Editing a minibinder against LptC

Our starting design is an 80-residue minibinder, modelled with its first strand paired along a strand of LptC, the periplasmic protein of the LPS export ABC transporter from Microbulbifer sp. GL-2. Every structure and binding effect we discuss is a computed prediction, not a measurement.

The target sequence: MLFYQDDQQKWRTESRQGAAYNRGERIVLSGDVEIDELPSPGGIKLQTPSITILPDKEFAETDRVVTISSGPNQTKGKGMRVYLDKDRVEILSDVKSNYDPD

The starting binder: MIKDTILEGHYFRAGGKRILIALLTFIYEDGTSSAELYYFVFDPNLKEYVLDPEKSRYYSDDEMDAVKKDIEAYMKESNQ

Computed backbone of the complex, before any changes:
């Protein structure tokens, strides 16, 4: 999912399952959710079992575990809120950051 | 049965308005696909995107070739 003034896709999300509710106001993705910032490499990757996306609010959230990777850096936590219009991510609890060189 | 789900966002401007297209694509185990295109227009008074039902649509498997063309056409309209 992209949020940029230029006509470029910035994020792409894949999962095993998905459902859209209320004409796309709420999209629930589940089953090995992976969100990739494009272009790769060097982009951020986010992984979680499930995430809810509200495109009209430029907002996403999960109460499940999350892993955020950027190159060798990895941050894990439980619960996450993403504010796309502010380019901001909040991890709610159990935050642990690792350096994992390939 | 769904094999994969893909959600993509396309942000651009058209006619001086901020546009978000959210494209939800389902890929099924039998090799067929479907998609839903949600066209959102930013309302600066509400500070949020509002769905345009006239430009939003469903695509069946035999219509999937049109998805990219429709998105590209919407983006080209920004050059009014």
């Amino acid at each position: 999912m992209l949020f940029y003034q230029d006509d470029q896709q910035k994020w792409r999300t894949e999962s095993r399952q998905g459902a859209a509710y209320n004409r796309g106001e709420r999209i629930v993705l589940s089953g090995d959710v992976e969100i990739d910032e494009l272009p790769s490499p060097g982009g951020i990757k986010l992984q979680t079992p499930s995430i809810t996306i509200l495109p009209d609010k430029e907002f996403a959230e999960t109460d499940r575990v999350v892993t955020i990777s950027s190159g060798p850096n990895q941050t894990k936590g439980k619960g996450m809120r993403v504010y796309l219009d502010k380019d901001r991510v909040e991890i709610l609890s159990d935050v642990k950051s690792n350096y994992d060189p390939d | 049965m769904i094999k994969d789900t893909i959600l993509e966002g396309h942000y651009f401007r058209a006619g001086g308005k901020r546009i978000l297209i959210a494209l939800l694509t389902f890929i099924y185990e039998d090799g067929t696909s479907s998609a839903e295109l949600y066209y959102f227009v930013f309302d600066p008074n509400l500070k949020e995107y509002v769905l345009d039902p006239e430009k939003s649509r469903y695509y069946s498997d035999d219509e999937m070739d049109a998805v990219k063309k429709d998105i590209e056409a919407y983006m080209k309209e920004s050059n009014q």

Binder Thr5 and Leu7 make backbone hydrogen bonds with target Ser15 and Thr13, and Leu7 rests on target Ile27, Leu29 and Ile53. Farther across the binder's sheet, Leu20 and Phe40 lie against target Pro55, Tyr38 covers the target's Arg23–Gly24 loop, and Arg18 forms a salt bridge with target Glu58. Edits are always to the binder, and we compare each variant with the baseline, the best design so far.

1. We evaluate A14Y, and this variant is predicted to bind about as strongly as the baseline. Neither alanine nor tyrosine at this first-strand position keeps a steady contact with the target, so the baseline stands.

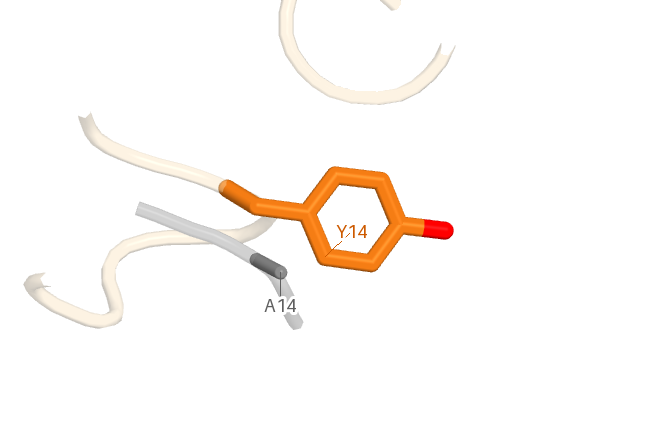
A14Y, with the old side chain gray and the new one orange; target residues, blue in these close-ups, are too distant to appear here. Only one of the repeated predictions is pictured each time, with dashes for its possible hydrogen bonds; only those that persist from model to model count as bonds in the text.

2. What G9L does to predicted binding is strengthen it. Gly9, in the first strand, only grazes the target, whereas leucine packs on target Pro55 and makes a backbone hydrogen bond with target Trp11. Binder Tyr11 also gains contacts with target Pro55, Glu58 and Leu84. Better nonpolar packing and longer strand pairing seem to outweigh the lost salt bridges from binder Glu8 and Glu48. This becomes the baseline.

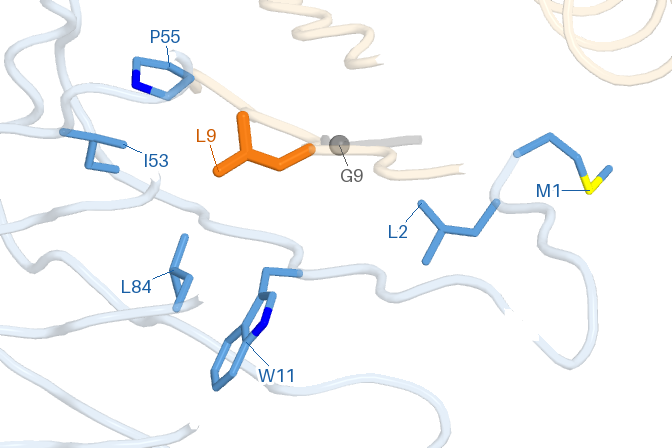
G9L among target Trp11, Ile53, Pro55 and Leu84.

3. The computed binding call for L7F+L24F is a large loss. Leu7 sits on the target's hydrophobic patch at Ile27, Leu29 and Ile53, and second-strand Leu24 on target Ala20. With both enlarged, the model cannot place the binder reliably. Crowding is plausible, but we have no contacts to check.

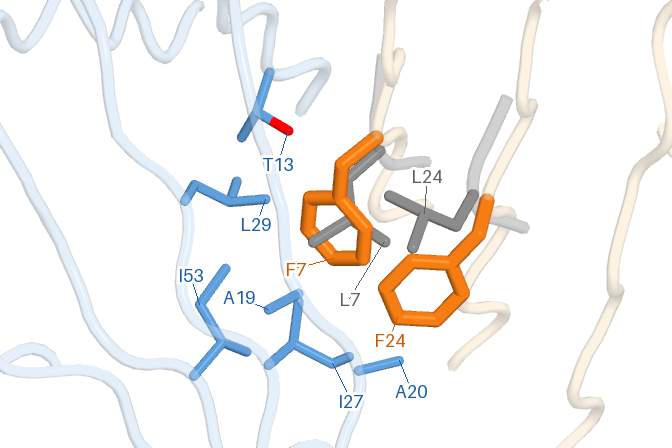
L7F+L24F with target Ala20, Ile27, Leu29 and Ile53.

4. Set against the baseline, the L51I variant is essentially indistinguishable in predicted binding. Either isomer packs on target Arg23 from the fourth strand, so branching seems to matter little here. Binder Glu48 regains its salt bridge with target Lys57, to no evident benefit. We keep leucine.

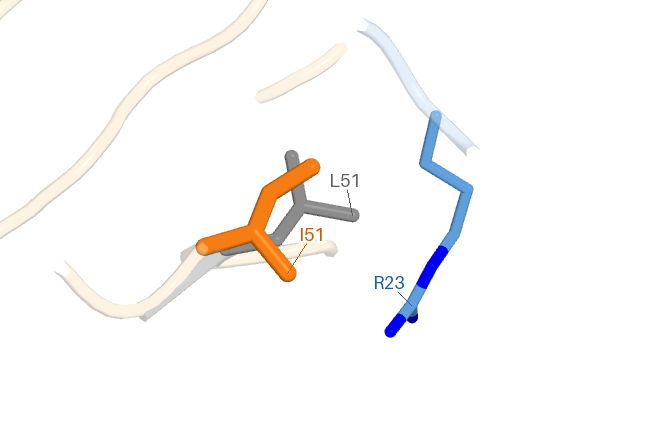
L51I beside target Arg23.

5. Where A14Y+F26Y is made, predicted affinity climbs. Tyr14 still has no steady contact. In the second strand, Phe26 packs on target Gly18, while Tyr26 only brushes target Gly18, Ala19 and Ala20; binder Leu24 picks up target Ile27. These contacts hardly explain the gain. A14Y was neutral on an earlier baseline, which hints at F26Y without isolating it. Both edits carry forward.

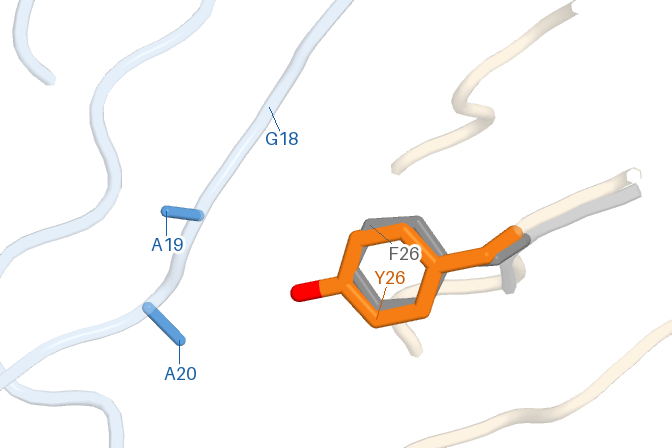
F26Y near target Gly18, Ala19 and Ala20.

6. We evaluate Y11W+Y26F, which is predicted to bind far more weakly than the baseline. Trp11 still reaches target Glu58 and Leu84, even hydrogen bonding to the former, but lacks the tyrosine's hydrogen bonds to the backbones of target Gln9 and Pro55. Phe26 returns to target Gly18. The larger ring may disturb strand pairing, though either edit could contribute.

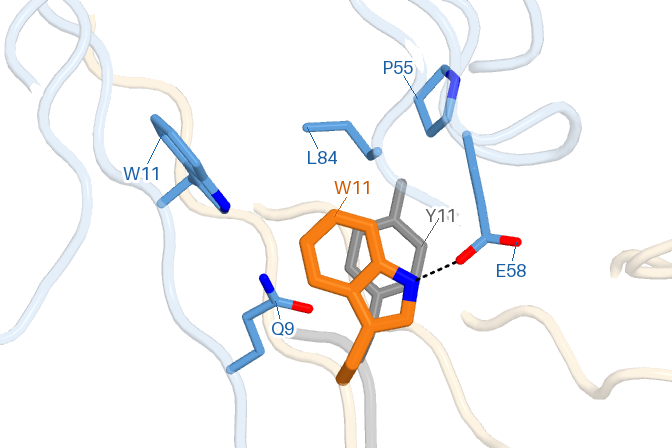
Y11W with target Gln9, Pro55, Glu58 and Leu84.

7. What P53E does to predicted binding is leave it about as it is. The loop proline has no steady target contact, and glutamate adds a salt bridge to target Arg23. An exposed ion pair may barely repay the cost of shedding water. The baseline stays.

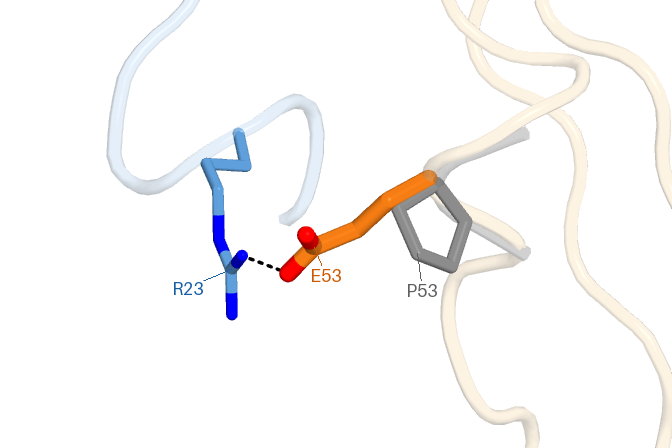
P53E beside target Arg23.

8. The computed call for L9M+R18Y is a loss of binding. Met9 packs on target Ile53 and Pro55 but lacks leucine's backbone hydrogen bond with target Trp11. In the second strand, tyrosine gives up Arg18's salt bridge to target Glu58 and finds no replacement. Either loss could be responsible.

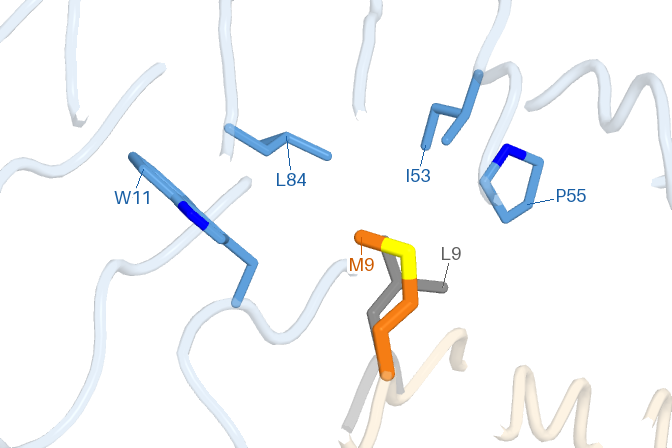
L9M among target Trp11, Ile53, Pro55 and Leu84.

9. Against the baseline, the R13M variant's predicted binding is inferior. First-strand Arg13 lightly touches target Asp6 and Asp7, while methionine packs on target Gln5. Removing a positive charge near two acids might hurt, but the contacts do not establish that.

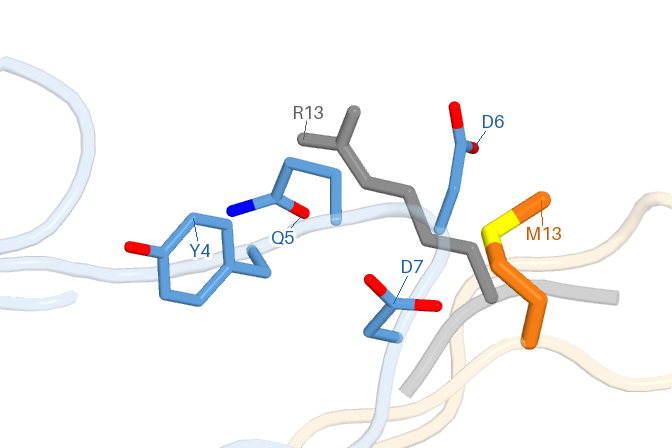
R13M near target Gln5, Asp6 and Asp7.

10. With Y11G+G15K, predicted affinity falls sharply. Glycine loses all of Tyr11's hydrogen bonds and packing, and binder Leu9 comes off target Pro55. Loop position 15 has no steady contact before or after. The missing tyrosine is the likelier cause, though replacing a loop glycine could also strain the binder.

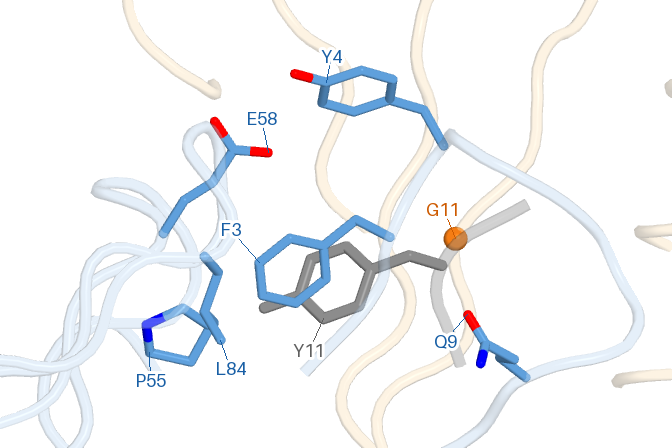
Y11G with target Gln9, Pro55, Glu58 and Leu84.

11. We evaluate I6V+L7F, and the model has it binding more weakly than the baseline. Val6 packs on target Arg12 as isoleucine does, and Phe7 keeps leucine's backbone pairing and hydrophobic partners. However, binder Tyr11 loses its hydrogen bond to target Pro55. The bulkier ring may shift the strand, although we never see L7F alone.

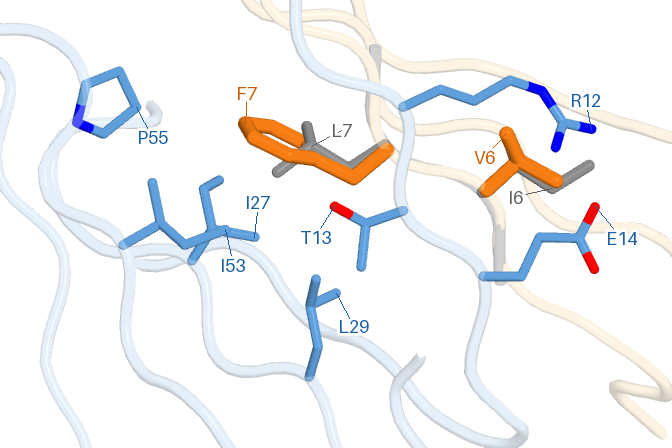
I6V+L7F with target Arg12, Thr13, Ile27, Leu29 and Ile53.

12. What Y11F does to predicted binding is weaken it, and here only a hydroxyl is removed. Phenylalanine keeps the backbone pairing with target Gln9 and the packing on target Glu58, but loses the hydrogen bond to target Pro55's backbone and the contact with target Leu84. The hydroxyl probably holds the ring in place.

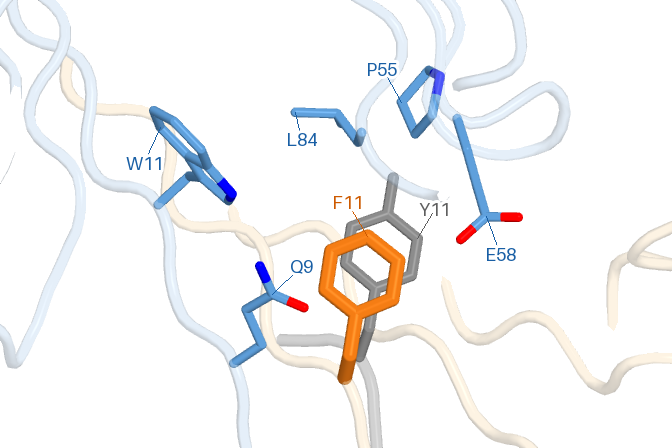
Y11F with target Gln9, Pro55, Glu58 and Leu84.

13. The computed call for I2Y+Y38Q is a large loss of binding. In the baseline, loop residue Ile2 skims target Arg16 and Gly18, while third-strand Tyr38 lies across target Ala20, Arg23 and Gly24. The variant has no dependable docked position. Losing that broad aromatic face is a reasonable suspect, but the edits are not separated.

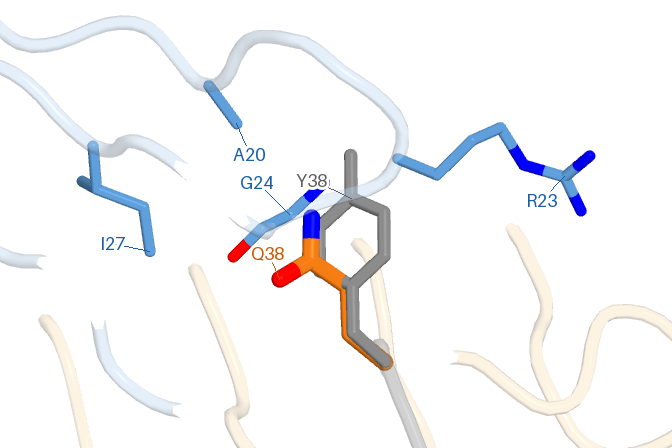
Y38Q laid onto the earlier design's pose, with target Ala20, Arg23 and Gly24.

14. The E8D+L20M variant proves inferior to the baseline in predicted binding. First-strand Asp8 forms a salt bridge with target Arg12, which Glu8 only brushes, and second-strand Met20 packs on target Pro55 as leucine does. The contacts leave this decline unexplained.

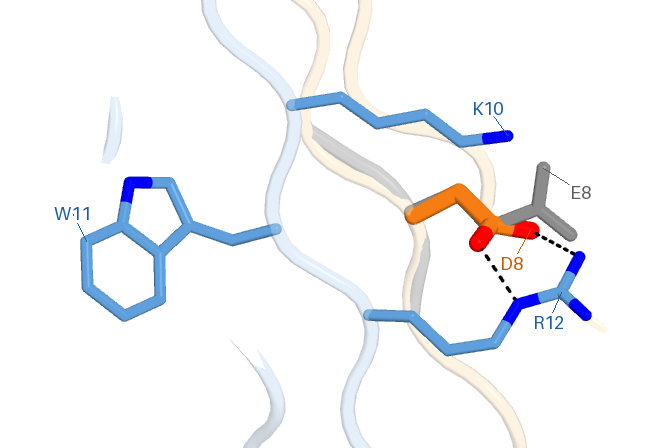
E8D near target Lys10, Trp11 and Arg12.

15. Where F12L+R13F is made, predicted affinity is roughly preserved. In the first strand, Leu12 takes over phenylalanine's packing on target Gln8, and Phe13 packs on target Asp7, which arginine barely reaches. That packing might offset the lost charge, so position 13 does not seem to demand arginine. The baseline stays.

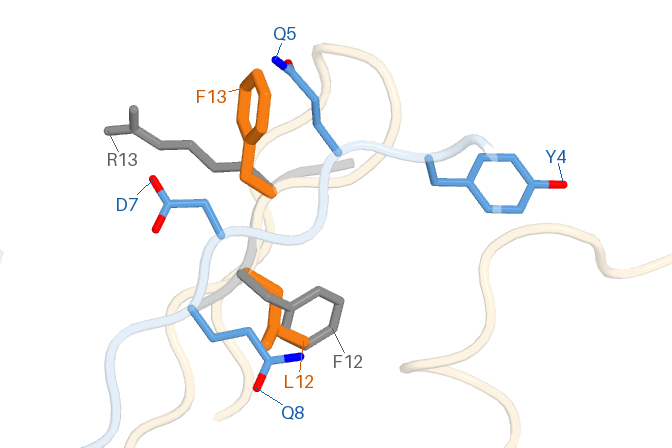
F12L+R13F near target Asp7 and Gln8.

16. We evaluate L9I, which is expected to bind more weakly than the baseline. Isoleucine keeps the backbone hydrogen bond with target Trp11 but no longer packs on target Pro55. Branching closer to the backbone apparently puts its bulk in a less useful place, and binder Glu8's restored salt bridge with target Arg12 does not compensate.

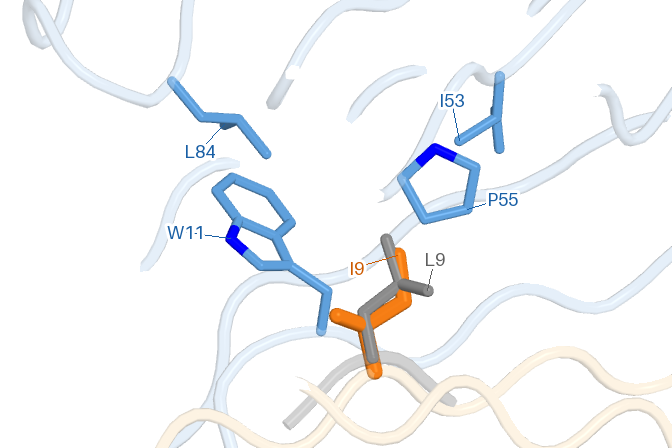
L9I among target Trp11, Ile53, Pro55 and Leu84.

17. What F12W+P53E does to predicted binding is strengthen it. Trp12 packs on target Gln8 as phenylalanine does, and Glu53 again pairs with target Arg23. Binder His10 gains a hydrogen bond to target Gln8, and binder Tyr49 one to target Glu58. Since P53E alone is neutral on this baseline, tryptophan appears to make the difference, by itself or with the glutamate, perhaps by steadying its neighbours. Both edits enter the baseline.

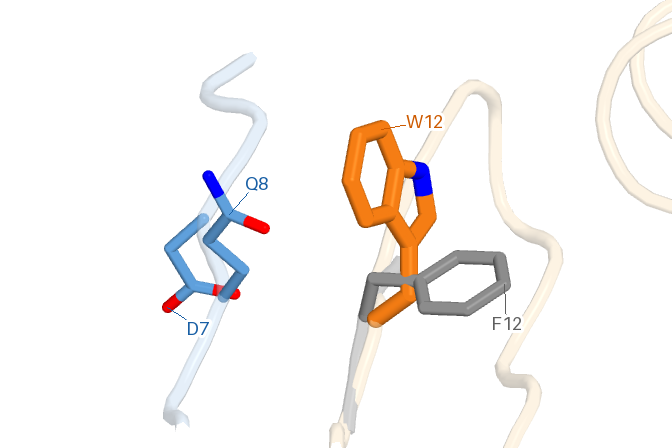
F12W beside target Asp7 and Gln8.

18. The computed binding call for Y38F is a loss. Phenylalanine covers target Ala20, Arg23 and Gly24 just as tyrosine does, yet binder Tyr14, Phe40 and Tyr49 lose interactions with target Asp6, Glu25 and Glu58, respectively. The hydroxyl has no evident hydrogen bond to the target, so its benefit may be indirect.

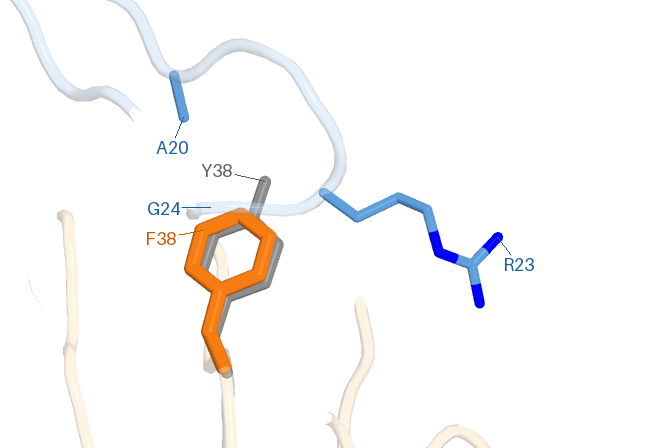
Y38F with target Ala20, Arg23 and Gly24.

The best design overall is variant 17, carrying G9L+F12W+A14Y+F26Y+P53E. It has a confidently modelled interface and is predicted to bind far better than the start.

Its sequence: MIKDTILELHYWRYGGKRILIALLTYIYEDGTSSAELYYFVFDPNLKEYVLDEEKSRYYSDDEMDAVKKDIEAYMKESNQ

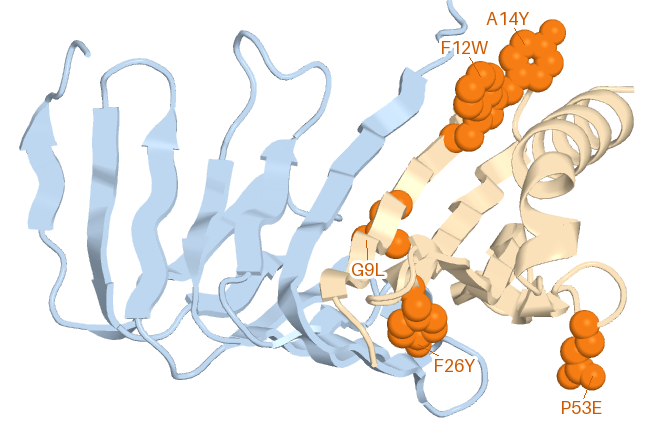
The whole final complex, with the target pale blue, the binder pale orange and side chains that differ from the start as orange spheres.

So what does this target want? The predictions favor a long paired strand, with binder positions 5, 7, 9, 11 and 13 making backbone hydrogen bonds along the target from Ser15 to Asp7. The best-supported side chains are Leu9, packed on target Pro55, and Tyr11, whose hydroxyl appears to bond to that proline's backbone. They also favor Trp12 against target Gln8 and Tyr38 over the target's Arg23–Gly24 loop. From combined edits, and so more tentatively, they favor Leu7 on the hydrophobic patch, Arg18 opposite target Glu58, and Tyr26.

The predictions argue against glycine or isoleucine at binder position 9, methionine at 13, and removing the hydroxyl at 11 or 38; both variants with phenylalanine at 7 also fare worse. An added salt bridge is no guarantee of a gain. In these models, the target rewards sustained strand pairing and side chains of closely fitting shape.